# Side-chain replacements in a nanobody against a putative Eubacteriales regulator

A lone tyrosine is the only aromatic residue in a largely helical, lysine-rich site on the target, a putative transcriptional regulator from Eubacteriales. The binder is a 124-residue nanobody. All structures here are computed, and each change in binding reflects how a predictive model rates that variant's interface, with nothing measured.

Target sequence: MANGKVIITLDEYRLKRGISKYKLIKNCNLSPAQLNSYCNNKVARIDLPVLARICDYLKCEISDILKYIPADE

Starting nanobody: QVQLQESGGGLVQAGGSLRLSCAASGRLSSLDNIGWFRQAPGKEREFVATVKIIIGTTVYADFVKGRFTLSRDNAKNMVYLQMNSLKPEDTAVYYCGADSGDLIRSPEDGADYWGQGTQVTVSS

A model of the two together, with the target as the first chain:
């Protein structure tokens, strides 16, 4: 039985909000490598404090930058 | 090290179509995304559409609502924005913009590299 997947939609969300990757690095204390791995969904983990810093800066909810995609069958 | 050159802007009637082109040159292998932004007079530059090169997916702003289509010709290093069903509120300077994967640059407006822009004017 295949499970769905959780994806990080941060890159899409910040683009729609007009926020540069540089501003995310600067204001959320991220490295370029860290941000790019999130934006390209190349991580299996994200620390809760990191998620909180991003949401605080963007004034957004977790659901704006994380999505669950159900399995199609 | 990346250079972007837009073309294809012009004057068009509401409901009409235009195709914008962005020619990219230089060190293209380092790019993370490439796409389009626009700036209307007196407004901030806003996101229109981009392709995320590594994943291969395209992201569109909500206002696009299927009217614009972004496509690529990798052999020619061209990115296109097909704009259909144009409205007067689409009037703006359209910029090609791209981010590099290293993110060393300090852009205020969301992209590491910019073209000089091409004017699109949609008359009512």
């Amino acid at each position: 039985m295949a499970n769905g997947k959780v994806i990080i939609t941060l890159d899409e969300y910040r683009l729609k909000r007009g926020i540069s990757k540089y501003k995310l690095i600067k204001n959320c204390n991220l490295s370029p490598a860290q941000l790019n791995s999130y934006c390209n969904n190349k991580v299996a983990r994200i620390d809760l404090p990191v998620l909180a810093r991003i949401c605080d800066y963007l004034k957004c909810e977790i659901s704006d930058i994380l999505k669950y995609i159900p399995a199609d069958e | 090290q990346v250079q972007l050159q837009e073309s294809g802007g012009g004057l068009v009637q509401a409901g009409g179509s235009l195709r914008l082109s962005c020619a990219a040159s230089g060190r293209l292998s380092s790019l993370d995304n490439i796409g389009w932004f626009r700036q209307a007079p007196g407004k901030e530059r806003e996101f229109v559409a981009t392709v995320k090169i590594i994943i291969g997916t395209t992201v569109y702003a909500d206002f696009v609502k299927g009217r614009f289509t972004l496509s690529r010709d990798n052999a020619k290093n061209m990115v296109y924005l097909q704009m259909n069903s144009l409205k007067p509120e689409d009037t703006a300077v359209y910029y090609c913009g791209a981010d590099s994967g290293d993110l060393i640059r300090s852009p205020e407006d969301g992209a590491d590299y910019w073209g000089q822009g091409t004017q699109v004017t949609v008359s009512s």

Numbering is sequential along each chain and follows no antibody scheme. Each candidate is built on and compared with the reference, the best design so far. Replacements are always in the binder and come in groups, so their individual effects can only be inferred.

## L103M/P107F

The CDR3 pair L103M/P107F underperforms the starting design in silico. Originally, L103 lies against target K21, I25 and P32, and P107 against the target's tyrosine, Y22. The candidate cannot be placed with confidence, so its contacts are unknown.

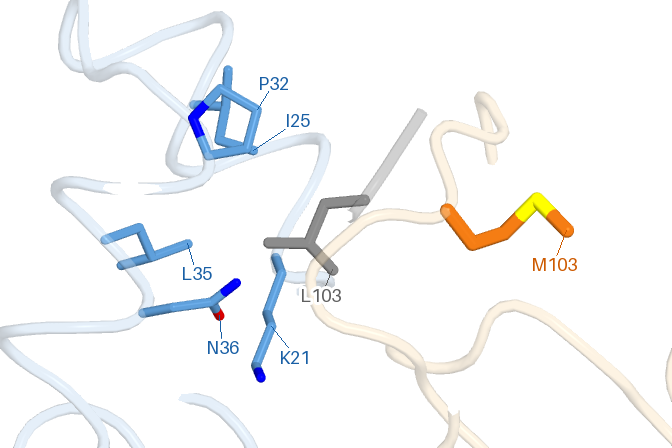
L103M beside target K21, I25 and P32, with the old side chain gray, the new one orange and target residues blue. Throughout, dashed lines are the polar contacts of just the one model drawn; a bond that most other predictions lack is treated as absent in the text.

## L103T/E108Y

L103T/E108Y is predicted to weaken binding, and again no reliable pose emerges. E108 has no stable contact to lose, whereas the short, polar threonine may cover the target's I25/P32 patch less well than leucine.

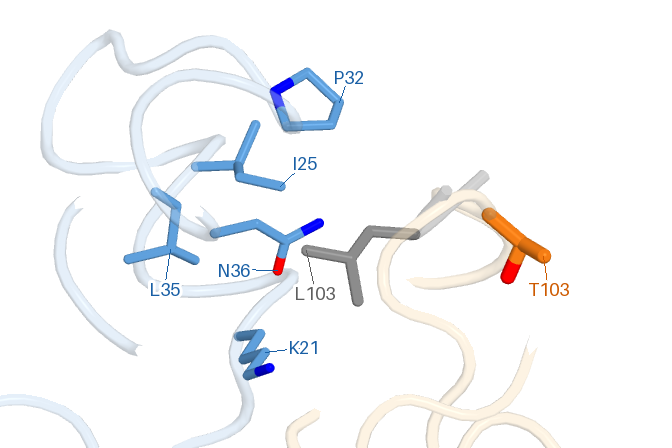
L103T, laid onto the earlier design's pose, near target K21, I25 and P32.

## K52L/T58L/G110P

For K52L/T58L/G110P, the predicted effect is positive, and this candidate becomes the reference. In CDR2, L52 packs against target D11 and E12, giving up lysine's salt bridge to E12 and hydrogen bond to the C39 backbone. Position 58 has no stable contact before or after.

In CDR3, P110 forms a backbone hydrogen bond to target R14, which glycine only grazed, and P107 gains one to target S20. Proline may help by stiffening the loop. Binder I104 now covers target K21, Y22, I25 and P32.

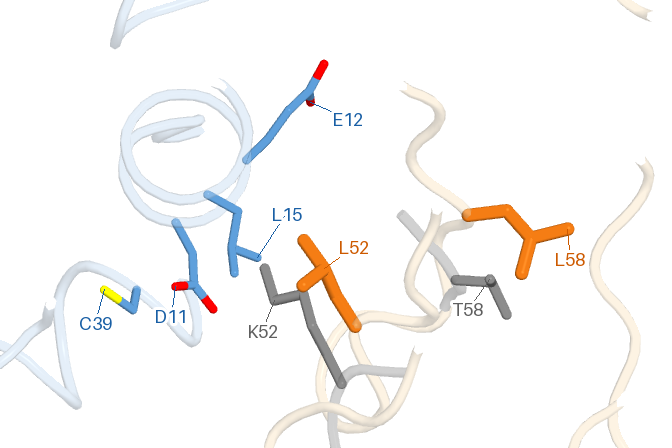
K52L and T58L with target D11, E12, L15 and C39.

## D32E/I104R/S106P

D32E/I104R/S106P underperforms in silico. In CDR1, E32 preserves the salt bridge to target K21, and in CDR3, P106 settles against target Y22. However, R104 leaves isoleucine's patch, plausibly because a charged group suits it poorly. The bonds from binder P107 to target S20 and binder E108 to target K23 also disappear.

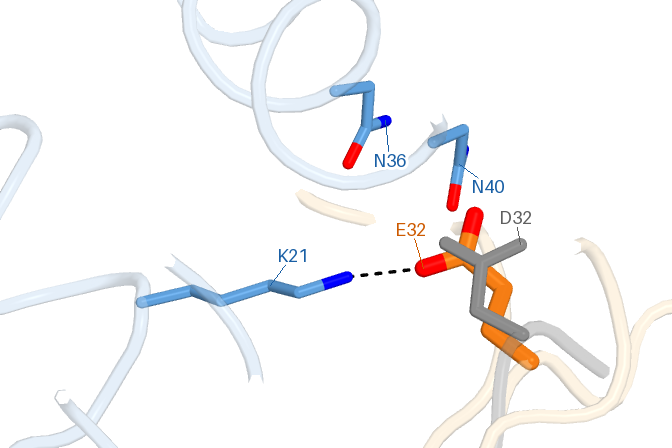
D32E near target K21, N36 and N40.

## I54G/I104L

With I54G/I104L, binding is predicted to weaken. Glycine removes the CDR2 side chain that rested on target N40. L104 has no lasting contact where isoleucine had a broad one, and binder D99 moves close to the similarly charged target D11.

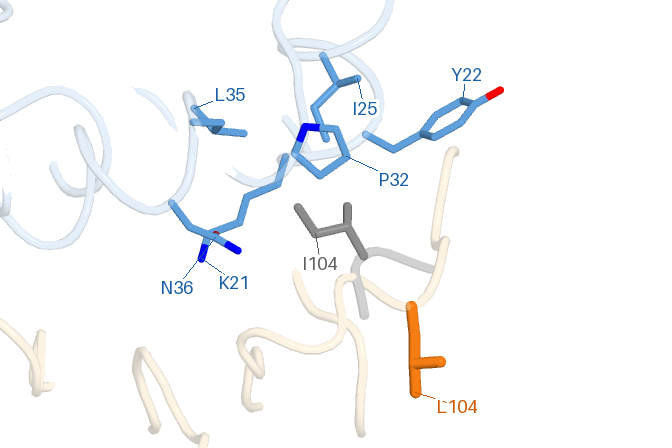
I104L with target K21, Y22, I25 and P32.

## L52R/P107R/P110D

The predicted effect of L52R/P107R/P110D is negative. R52 adds salt bridges to target D11 and E12 and a hydrogen bond to the C39 backbone. In CDR3, though, the backbone bonds to target S20 and R14 vanish, and binder I104 withdraws from target K21, Y22 and I25. These losses may outweigh the favorable charge pairing.

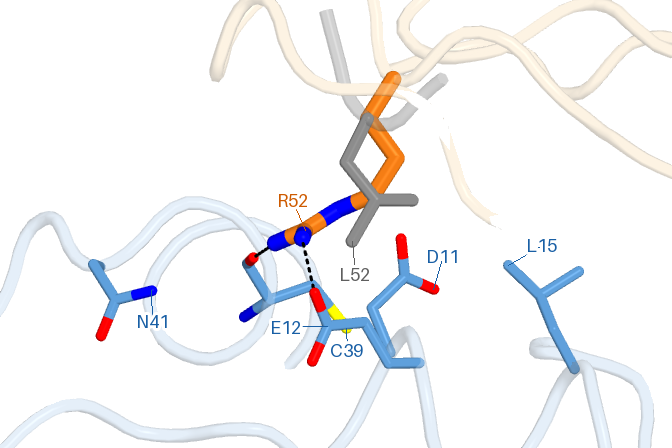
L52R among target D11, E12, L15 and C39.

## I55F/I104L

I55F/I104L underperforms the reference in silico. In CDR2, F55 keeps isoleucine's contact with target N41 but loses N40. L104 holds target K21, Y22 and I25 but misses P32, suggesting that shape matters beyond hydrophobicity.

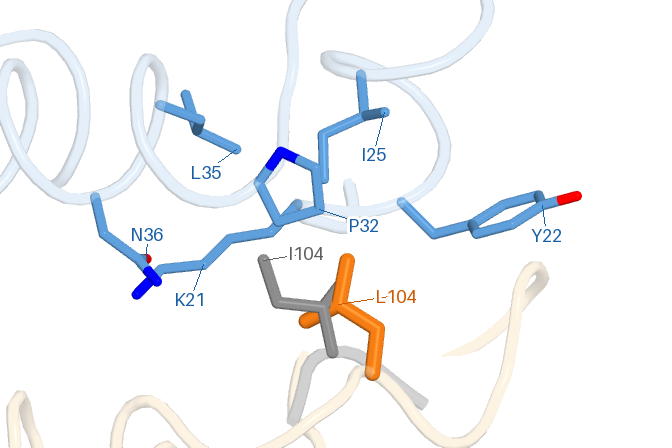
I104L against target K21, Y22, I25 and P32.

## V59Y/D99W

V59Y/D99W is predicted to weaken binding greatly, leaving no trustworthy pose. In the reference, V59 of CDR2 fits against target E12 and K16, and D99 of CDR3 pairs with target R14. Tryptophan cannot form that salt bridge, and either ring may crowd the interface.

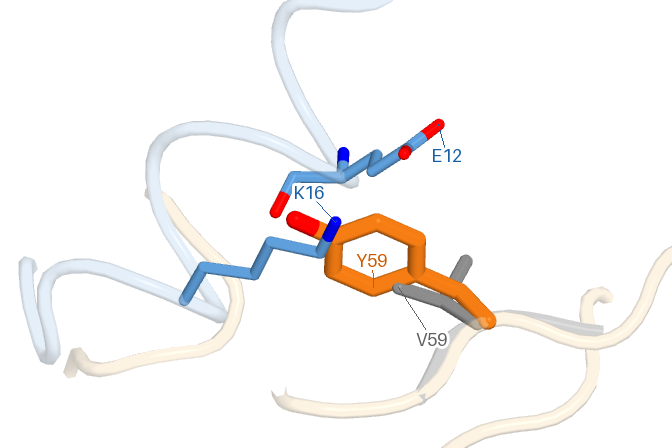
V59Y, laid onto the earlier design's pose, beside target E12 and K16.

## I54L/I104V/S106T

Combining I54L/I104V/S106T has a negative predicted effect. L54 still rests on target N40, and T106, like serine, only brushes target S20 and Y22. The smaller V104 no longer reaches target P32, a possible cause.

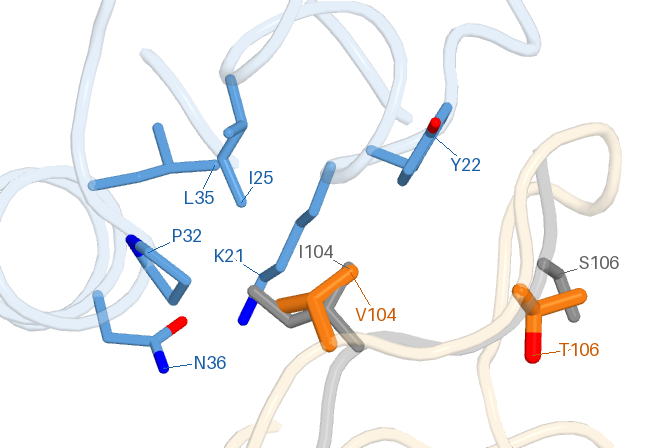
I104V and S106T with target K21, Y22, I25 and P32.

## L52I/P107D

L52I/P107D underperforms in silico by a wide margin. I52 scarcely meets target D11 and E12, where leucine packed. D107 loses proline's backbone bond to target S20 and most contact with Y22, which binder I104 also leaves. Both loops appear to loosen their hold, despite new packing on target L15 and K23.

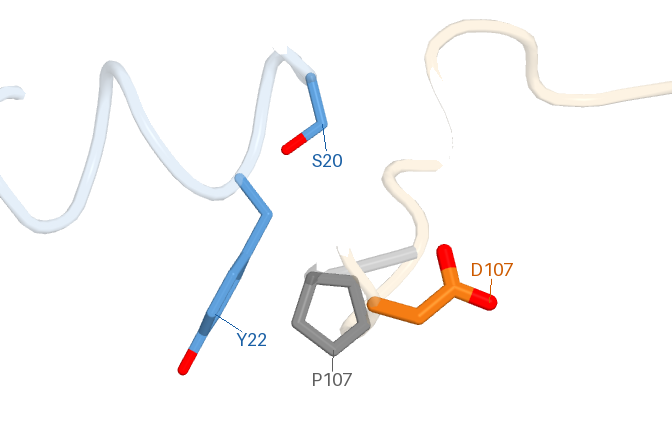
P107D near target S20 and Y22.

## D32S/I104L

D32S/I104L is predicted to weaken binding. Neutral serine cannot keep aspartate's salt bridge to target K21, and L104 retains target K21 and I25 but loses Y22 and P32. Either loss could contribute.

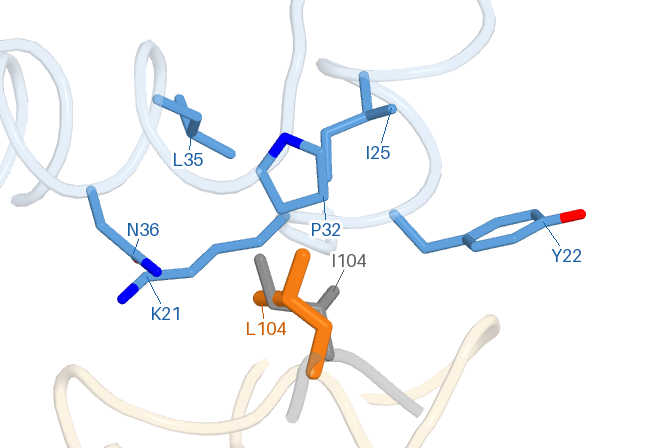
I104L alongside target K21, Y22, I25 and P32.

## D99K/D109E

For D99K/D109E, the predicted effect is strongly negative. Position 109 goes from a glancing contact with target S20 to none. K99 forfeits the salt bridge to target R14 and probably repels that arginine. The pose shifts, taking framework residue F47 off target L15 and K16.

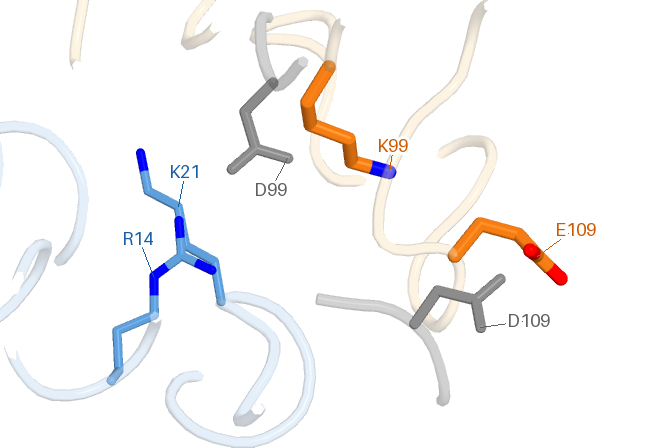
D99K and D109E with target R14 and K21.

## L52M/P107R

L52M/P107R outperforms the reference in silico and takes its place. M52 keeps target D11 and trades E12 for L15, a natural partner for a flexible hydrophobic chain. R107 retains proline's backbone bond to target S20 and its packing on Y22. The gain comes despite binder D99 approaching target D11.

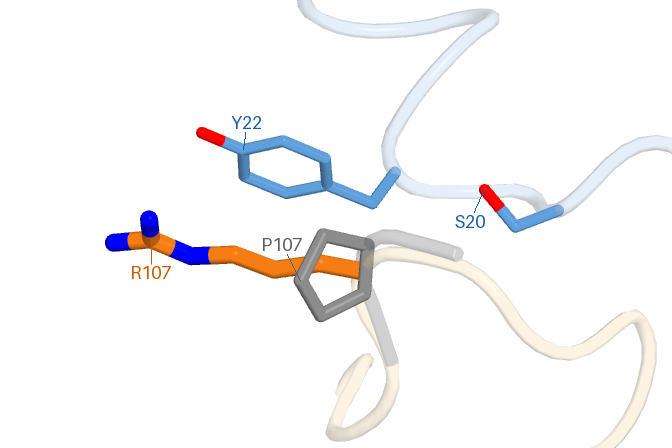
P107R beside target S20 and Y22.

## R107P/E108D

R107P/E108D is predicted to weaken binding. The restored proline meets target S20 and Y22 as arginine does, and D108 keeps the salt bridge to target K23. The contacts leave this outcome unexplained.

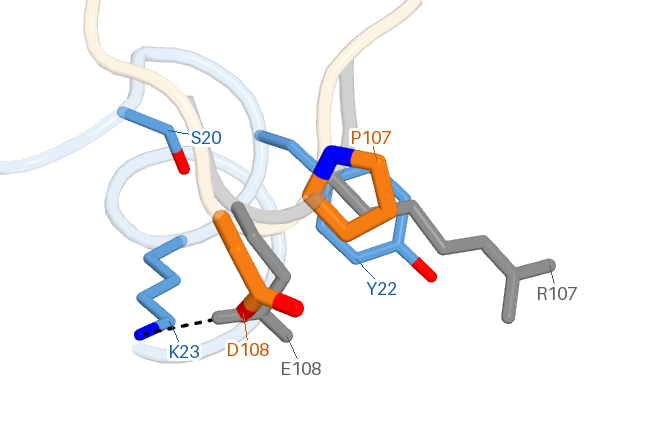
R107P and E108D with target S20, Y22 and K23.

## I54V/I104L/E108G

I54V/I104L/E108G heavily underperforms in silico. V54 stays on target N40, although binder I55 slips off it. L104 leaves the I25/P32 patch and G108 loses the salt bridge to target K23, so CDR3 probably suffers from shedding both kinds of anchor together.

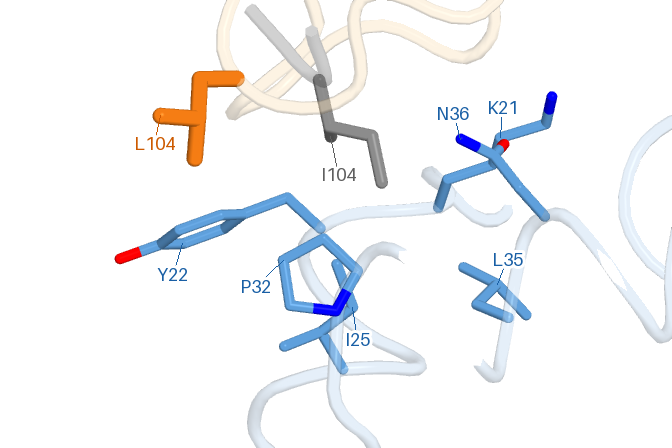
I104L near target K21, Y22, I25 and P32.

## D99E/S100A/P110D

The predicted effect of D99E/S100A/P110D is negative. In a shifted pose, E99 keeps the salt bridge to target R14, escapes D11, packs on S20 and hydrogen-bonds to the K21 backbone. Position 100 stays out of contact. D110 pairs with target K23 but surrenders proline's backbone bond to R14 and packing on G18, perhaps the costlier change. The binder also loses contacts with target N40.

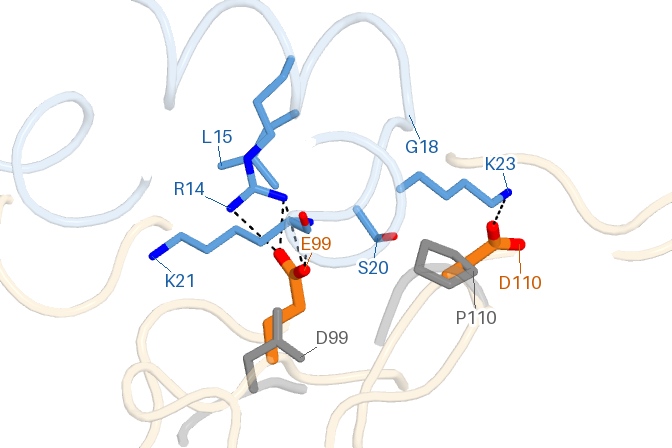
D99E and P110D with target R14, G18, S20, K21 and K23, the old binder laid onto the new pose.

## M52R/D99E

M52R/D99E is predicted to strengthen binding and becomes the reference. R52 keeps methionine's packing on target D11 and L15, adding salt bridges to D11 and E12 and a hydrogen bond to the C39 backbone. The longer E99 again reaches target S20 and the K21 backbone while holding R14. As the pose shifts, binder D32 gains a salt bridge to target R14, though it nears D11, and binder D32 and I54 release target N40.

Both R52 and E99 occur earlier in underperforming candidates containing P110D. This suggests that they need proline at 110, or each other.

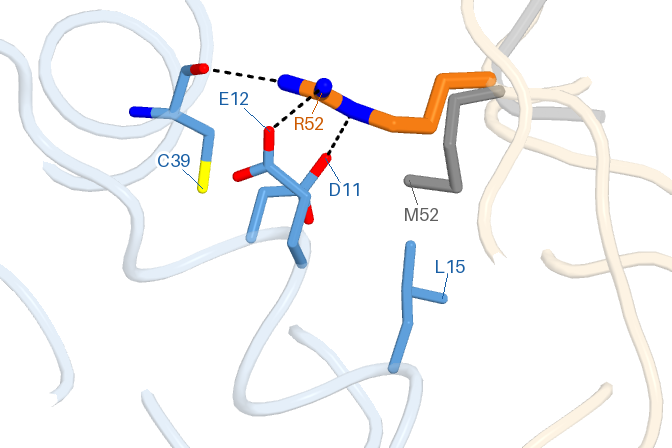
M52R among target D11, E12, L15 and C39, the old binder laid onto the new pose.

## The resulting design

The best design overall carries K52R/T58L/D99E/P107R/G110P. It far outperforms the start in silico, with a confidently predicted interface.

Final nanobody: QVQLQESGGGLVQAGGSLRLSCAASGRLSSLDNIGWFRQAPGKEREFVATVRIIIGTLVYADFVKGRFTLSRDNAKNMVYLQMNSLKPEDTAVYYCGAESGDLIRSREDPADYWGQGTQVTVSS

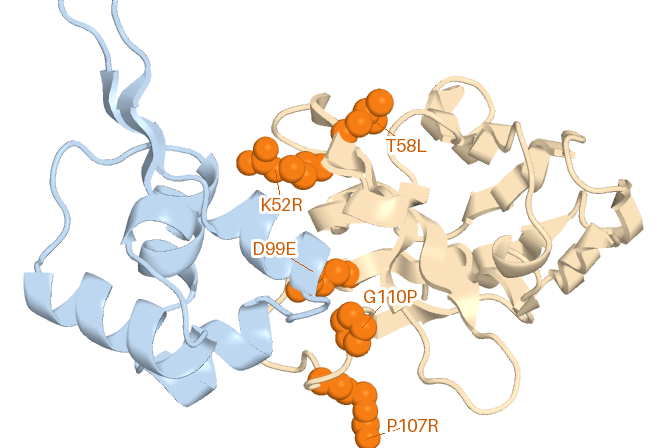
The final complex, with the target pale blue, the binder pale orange and side chains that differ from the start as orange spheres.

## What the predictions favor

The predictions favor charge complementarity around a hydrophobic contact. Binder position 52 suits a long side chain, ultimately arginine, which spans target L15 and the acidic D11 and E12. Acids at binder 32 and 99 meet target R14 and K21, while those at 62 and 108 meet K16 and K26. Binder F47, T50 and V59 pack on target L15, and I55 on N40.

In CDR3, the favored arrangement keeps leucine at 103 and isoleucine at 104, which cover the target's I25/P32 patch in different poses, with L103 there in the final one. Proline at 110 rests on target G18, and binder S106 and E108 take over from position 107 at target Y22.

Every candidate that alters 103, 104 or 108, or puts aspartate at 110, underperforms in silico. The largest predicted losses accompany lysine at 99, aromatic rings at 59 and 99, and the combinations L52I/P107D and I54V/I104L/E108G. These are the changes to avoid, bearing in mind that none is tested alone.